Side-chain swaps in a nanobody against a DUF1499 protein

The target was a DUF1499 domain-containing protein from Planctomycetia.

Target sequence: MNTLLASCPDKPNCVSSQATRAEQAMPPLHFSGDHPQALEAVVTLLSSMPRVKLVERQANSLHFTFTSLVLRFVDDVEFAIAPDTQLLHFRSASRLGYSDLGANRKRMTMLCEQLCQQGIFTLAPAPQTS

Starting nanobody, numbered sequentially rather than by an antibody scheme: QVQLQESGGGLVQAGGSLRLSCAASGNTFDTDLIGWYRQAPGKEREFVAAIFSSGTTNYADSVKGRFTISRDNAKNTVYLQMNSLKPEDTAVYYCASGMYRYWGQGTQVTVSS

Predicted starting complex, target first:
């Protein structure tokens, strides 16, 4: 059974569309069109950015690294789509340290904004509170 | 810490209009994205519209062309202009910020047929 993305560790240097803790949670993106189209849009955007490397691409997932310019931190940014959904899930996490000073959330917010500008992505419903 | 206060809800007949306001207080980092969500009784909360501090907007398909989100950065307030309202727009409307870490208490919108 394929899991989409690893859970965030108990540290304030990870955000995920599948996280349940408020400090780590972000909404996934809804997309129109087929899965390859959505994944290609992500690849096209991120491959145009400085200090970003596509590390792995699979049929329904992508893995990038982002390296900061000044402090040279490496963050892992992963995307995945479950087969029967129109939801693009993601995880952005630092490899080292405890706190990222908000870097992973800020990065994902900017990426979500740029993806939404492409017209096939929208913000998905927020997680329900119990 | 961000606090959000919705206002502008009420009762309106189908075809009518309402304007919701979301006044936000807190640091600008946590207000980079402010969005509106709604929840009807017995249904899951759903996305309506969002606006980034840059002015980039994003809408749910069900409201495109009828709803307009806007932002006054000087007042740190986000507005949702809702036109051509339908009974299915009836819901509690919530404002959210910080990529949904912070939520307002909600404002009721009721659209009668």

All structures and binding outcomes here were computed predictions of the interface, and none was tested by experiment.

The first mutant was Y100F, in the nanobody's CDR3, where the tyrosine rested against target P27. It ranked about level with its parent, the best design so far, and was not kept. The phenylalanine still met P27 and also reached target L123, suggesting that the hydroxyl mattered little.

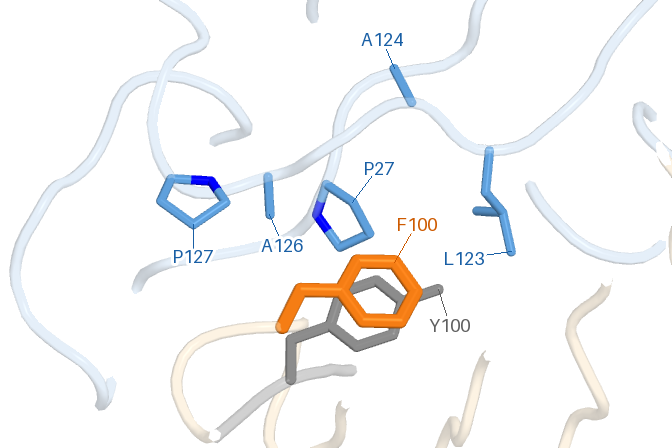
Y100F, with the old side chain in gray, the new one in orange and target residues, including P27 and L123, in blue. Dashes in these pictures mark polar contacts in a single prediction; the text follows the consensus of the predictions, so the two can differ.

S54T changed a CDR2 serine that hydrogen-bonded to target E113. Predicted binding was essentially unchanged, and the serine stayed. Threonine preserved the bond and added packing against E113, so either small hydroxyl side chain seemed to serve.

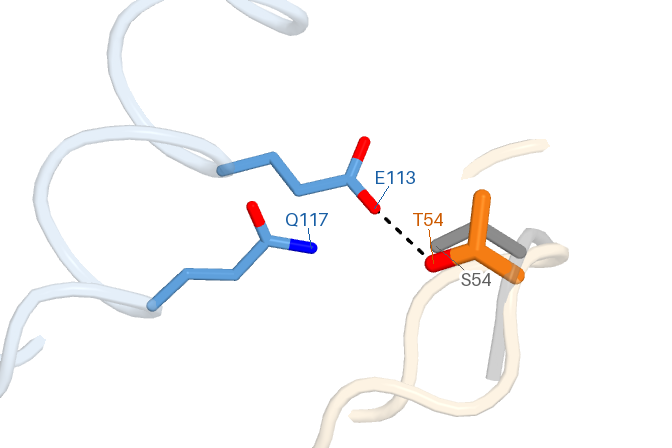
S54T beside target E113 and Q117.

M99Y replaced a CDR3 methionine lying against target M26, P27 and T109. The calculation had no real preference, so the parent stood. Tyrosine held those contacts and hydrogen-bonded to T109, while binder Y100 gained a bond to the backbone of target A124. New hydrogen bonds may do no more than repay the cost of taking polar groups out of water.

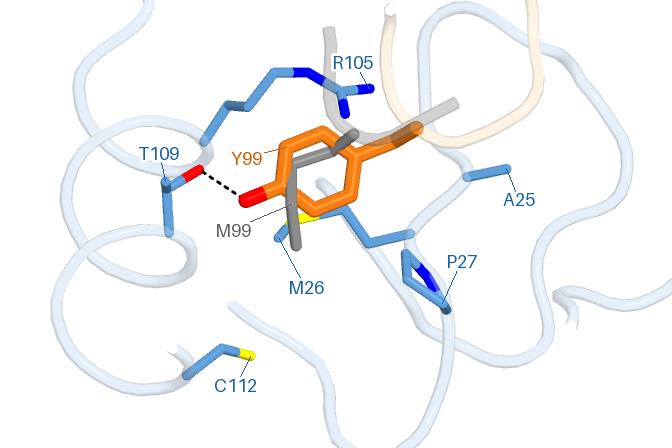
M99Y with target M26, P27 and T109.

T56K altered a CDR2 threonine that both packed against and hydrogen-bonded to target E113 and Q117. The swap was predicted to weaken binding and was dropped. No reliable pose emerged, leaving no contacts to inspect. Lysine might have complemented the glutamate's charge, but was perhaps too long to replace the threonine's close fit.

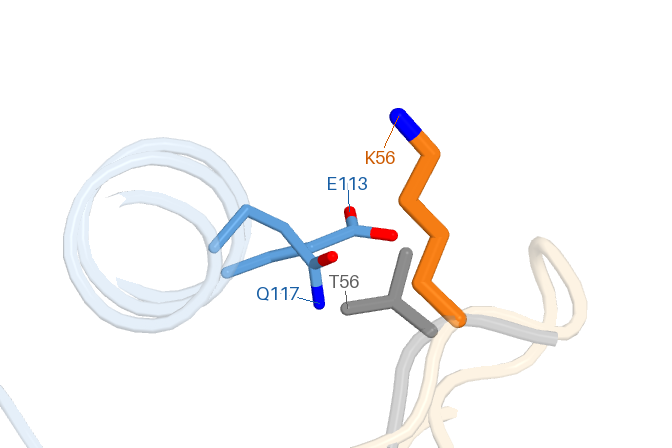
T56K near target E113 and Q117.

Also in CDR2, N58R replaced an asparagine that touched target C116 and T122 and hydrogen-bonded to the backbone of target F121 and L123. This mutant ranked worse and was set aside. It could not be placed on the target with confidence. A short amide can both donate and accept hydrogen bonds along a strand, a pairing that arginine probably could not reproduce.

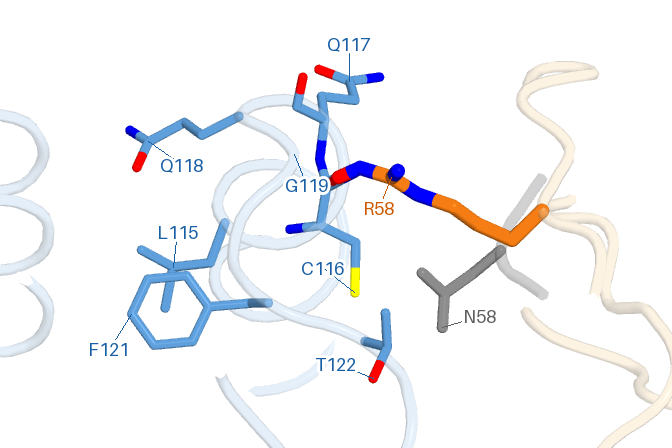
N58R with target C116, F121 and T122.

M99A returned to the methionine that contacted target M26, P27 and T109. The calculation favored it, and it became the parent. Alanine retained only the M26 contact, while binder R101 gained packing on target E23. The contacts did not readily explain the gain, though with tyrosine neutral and alanine better, bulk here appeared unnecessary.

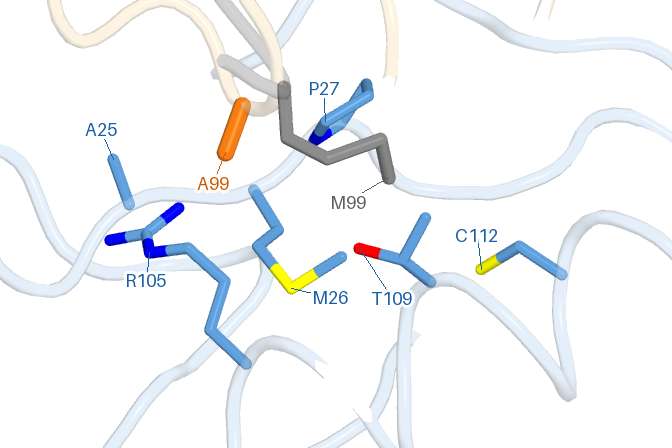
M99A with target M26, P27 and T109.

In CDR1, D32S changed an aspartate that only grazed target T109. The mutant underperformed in silico and was discarded. Serine grazed T109 too, and binder Y100 picked up a contact with target L123, so the contacts offered no clear reason for the loss.

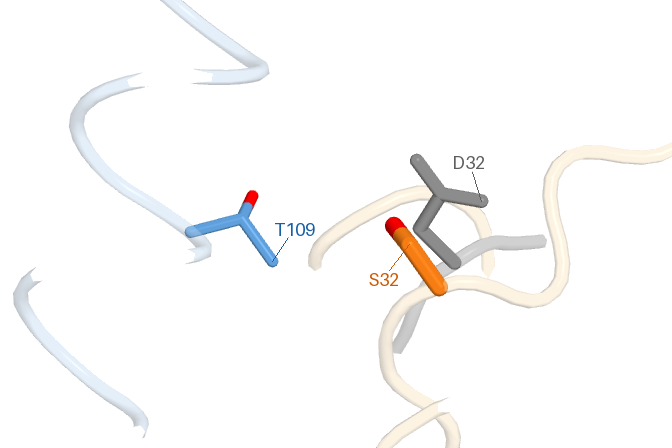
D32S next to target T109.

F52W enlarged a CDR2 ring that sat on T109, C112 and E113 of a target helix. This swap was predicted to strengthen binding and was carried forward. Tryptophan hydrogen-bonded to the T109 backbone and covered target C112, E113, C116 and L123, although binder R101 lost its packing on target A22 and E23. The indole likely helped by offering a broader nonpolar face and an NH donor that phenylalanine lacks.

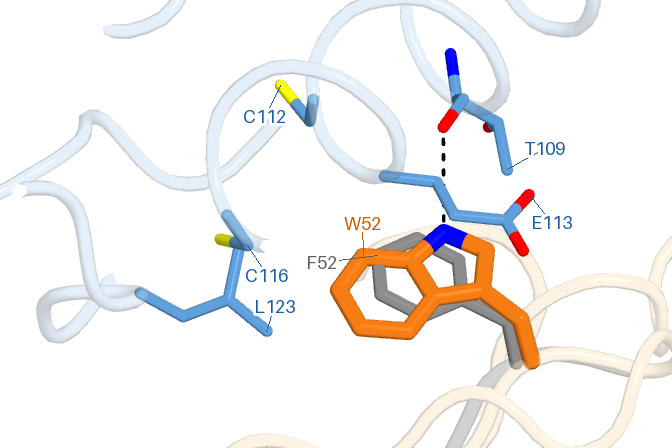
F52W among target T109, C112, E113, C116 and L123.

F29D put a charge in place of a CDR1 phenylalanine that leaned on target G102. The ranking hardly moved, and the parent was retained. Aspartate made no lasting contact with the target, which suggested that the ring had contributed little.

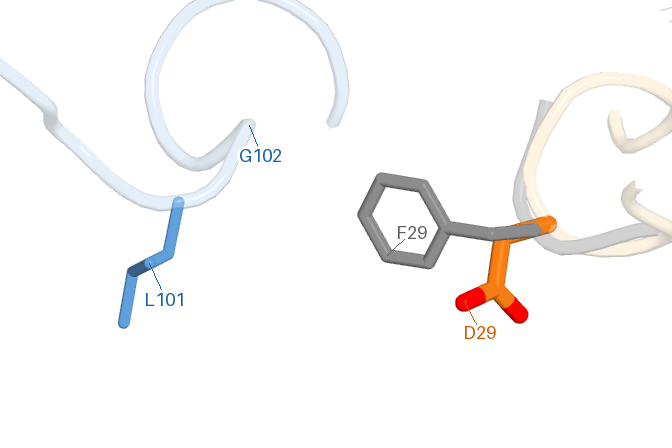
F29D near target L101 and G102.

R101Y removed a CDR3 arginine that lay close to another positive charge, target R105. The result was a poorer predicted binder, so arginine stayed. Tyrosine packed on target A22. Relieving the apparent repulsion was not enough, and the contacts left the decline unexplained.

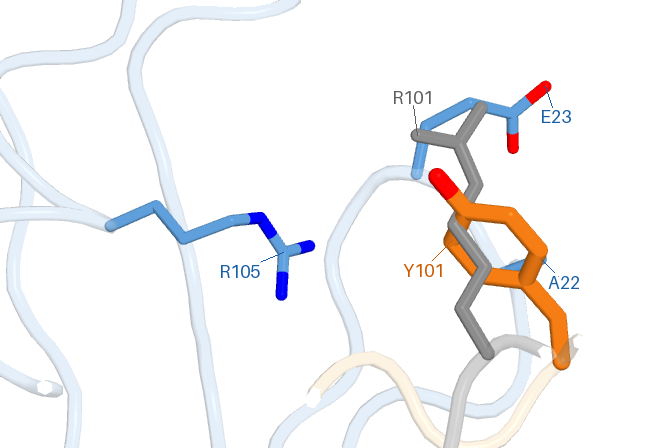
R101Y with target A22, E23 and R105, the old binder superimposed on the new pose.

Y100T replaced a tyrosine that by then touched target M26, P27, P125 and A126 and hydrogen-bonded to the backbone of target A124. It ranked better and became the parent. Threonine touched only P27, and binder framework residue F47 gained a contact with A124. Since phenylalanine had made no difference earlier, shedding the ring may have let CDR3 settle more easily against these target loops.

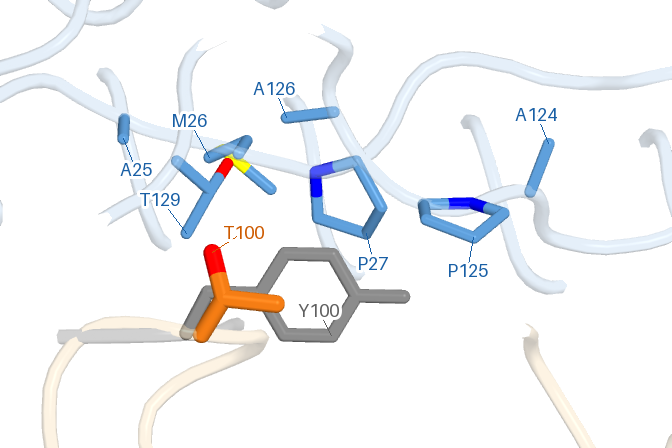
Y100T with target M26, P27, A124, P125 and A126.

G98A added a methyl group to a CDR3 glycine whose backbone hydrogen-bonded to target R105. It was strongly disfavored by the calculation and rejected. The pose shifted, and alanine merely brushed target A25, M26, P27 and R105. Despite some new packing elsewhere, the bond to R105 disappeared, as did those from binder W52 to target T109 and binder T56 to target Q117. The site probably needed glycine's small size or backbone freedom.

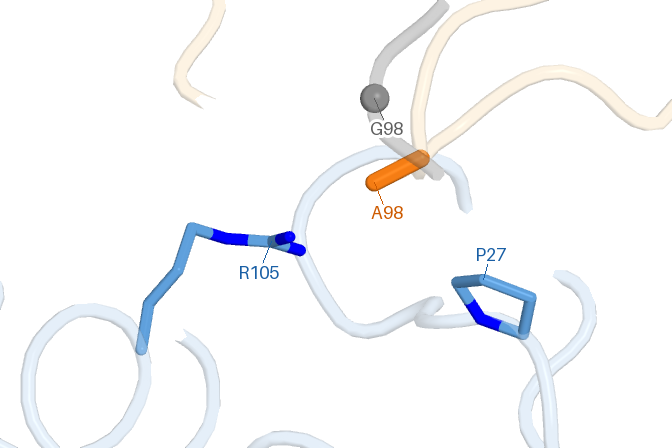
G98A with target P27 and R105, the old binder superimposed on the new pose.

T56S took a methyl group from the threonine that packed and hydrogen-bonded with target E113 and Q117. This mutant ranked far worse, and threonine remained. Serine kept only the Q117 bond, and binder F47 lost touch with target A124. The methyl likely supplied packing and oriented the hydroxyl, a combination that neither serine nor lysine offered.

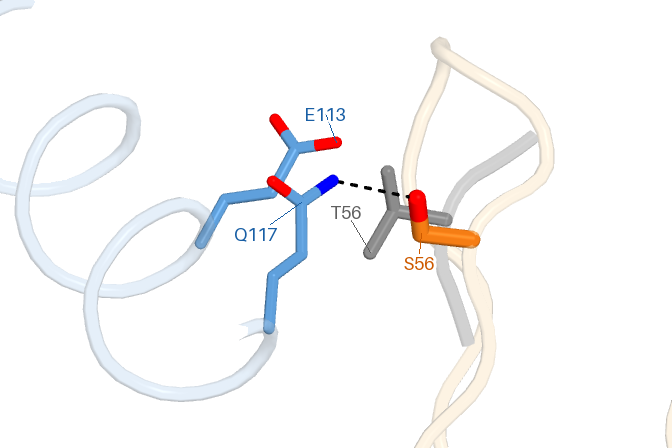
T56S beside target E113 and Q117.

A99G removed the side chain of the alanine resting on target M26 and P27. The mutant outperformed the parent in silico and took its place. Glycine scarcely reached P27, and binder F47 lost its contact with target A124, so added contact was not the explanation. A more flexible backbone may have eased the fit of CDR3.

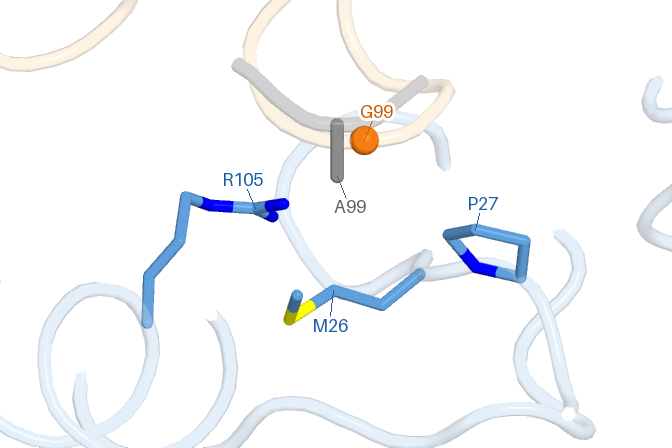
A99G with target M26, P27 and R105.

Next door, G98W replaced the glycine whose backbone bonded to target R105. It was predicted to weaken binding greatly and was not adopted. The calculation found no dependable pose. As with alanine, a side chain here probably crowded the interface or distorted the loop.

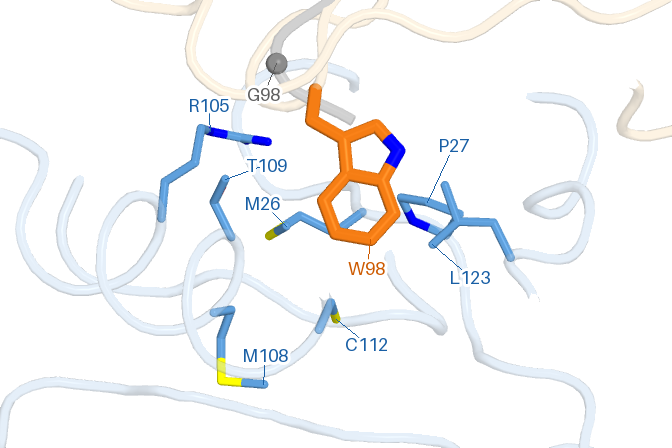
G98W laid onto the earlier design's pose, with target M26, P27, R105 and T109.

N58K exchanged the asparagine that packed on target C116 and T122 and bonded to the backbone of target F121 and L123. It was a far poorer predicted binder, and the parent stood. Lysine kept the packing and bonded to the backbone of C116 and F121, but lost the L123 bond, while binder W52 lost contact with target C112. Together with N58R, this suggested that a long cation could not replace the amide's fit to the strand.

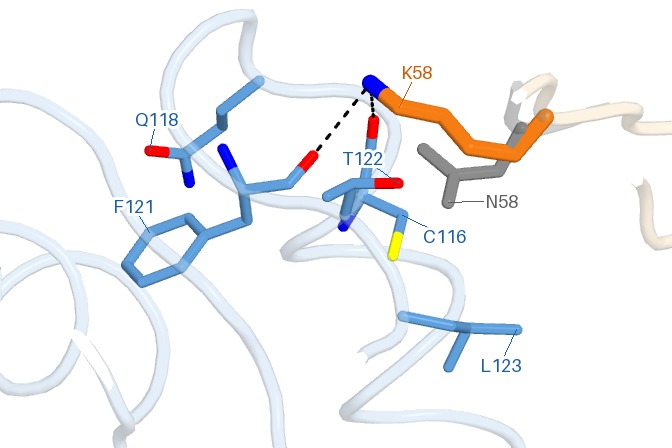
N58K with target C116, F121, T122 and L123.

The best design carried F52W, M99G (by way of alanine) and Y100T. It ranked far better than the start, and its interface was predicted with confidence.

Final sequence: QVQLQESGGGLVQAGGSLRLSCAASGNTFDTDLIGWYRQAPGKEREFVAAIWSSGTTNYADSVKGRFTISRDNAKNTVYLQMNSLKPEDTAVYYCASGGTRYWGQGTQVTVSS

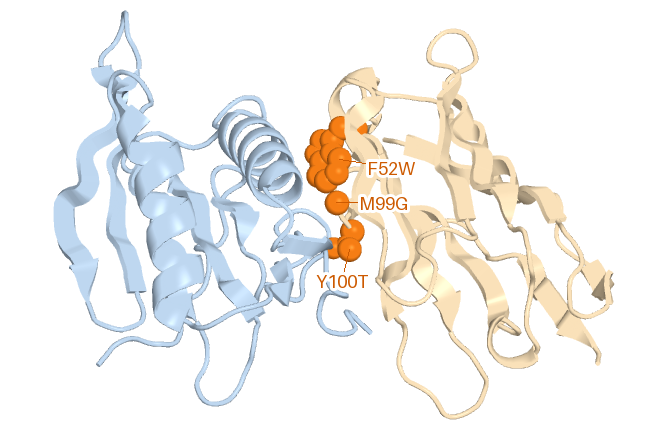
The final complex, with the target in pale blue, the binder in pale orange and the changed residues as orange spheres.

Against this target, the predictions favored a binder whose CDR2 gripped the helix and neighboring strand. That meant tryptophan at binder position 52, a small hydroxyl side chain at 54 for target E113, threonine at 56 for target E113 and Q117, and asparagine at 58 for the backbone of target F121 and L123. Binder L33 and F47 added nonpolar packing on L123, though neither was varied.

In CDR3, the predictions favored glycine at 98 and 99, threonine over tyrosine at 100, and arginine over tyrosine at 101, despite nearby target R105. The swaps to avoid were long cations at 56 or 58, serine at 56 or 32, and side chains at 98. Extra contacts alone were a poor guide, since several favored CDR3 swaps gave contacts up.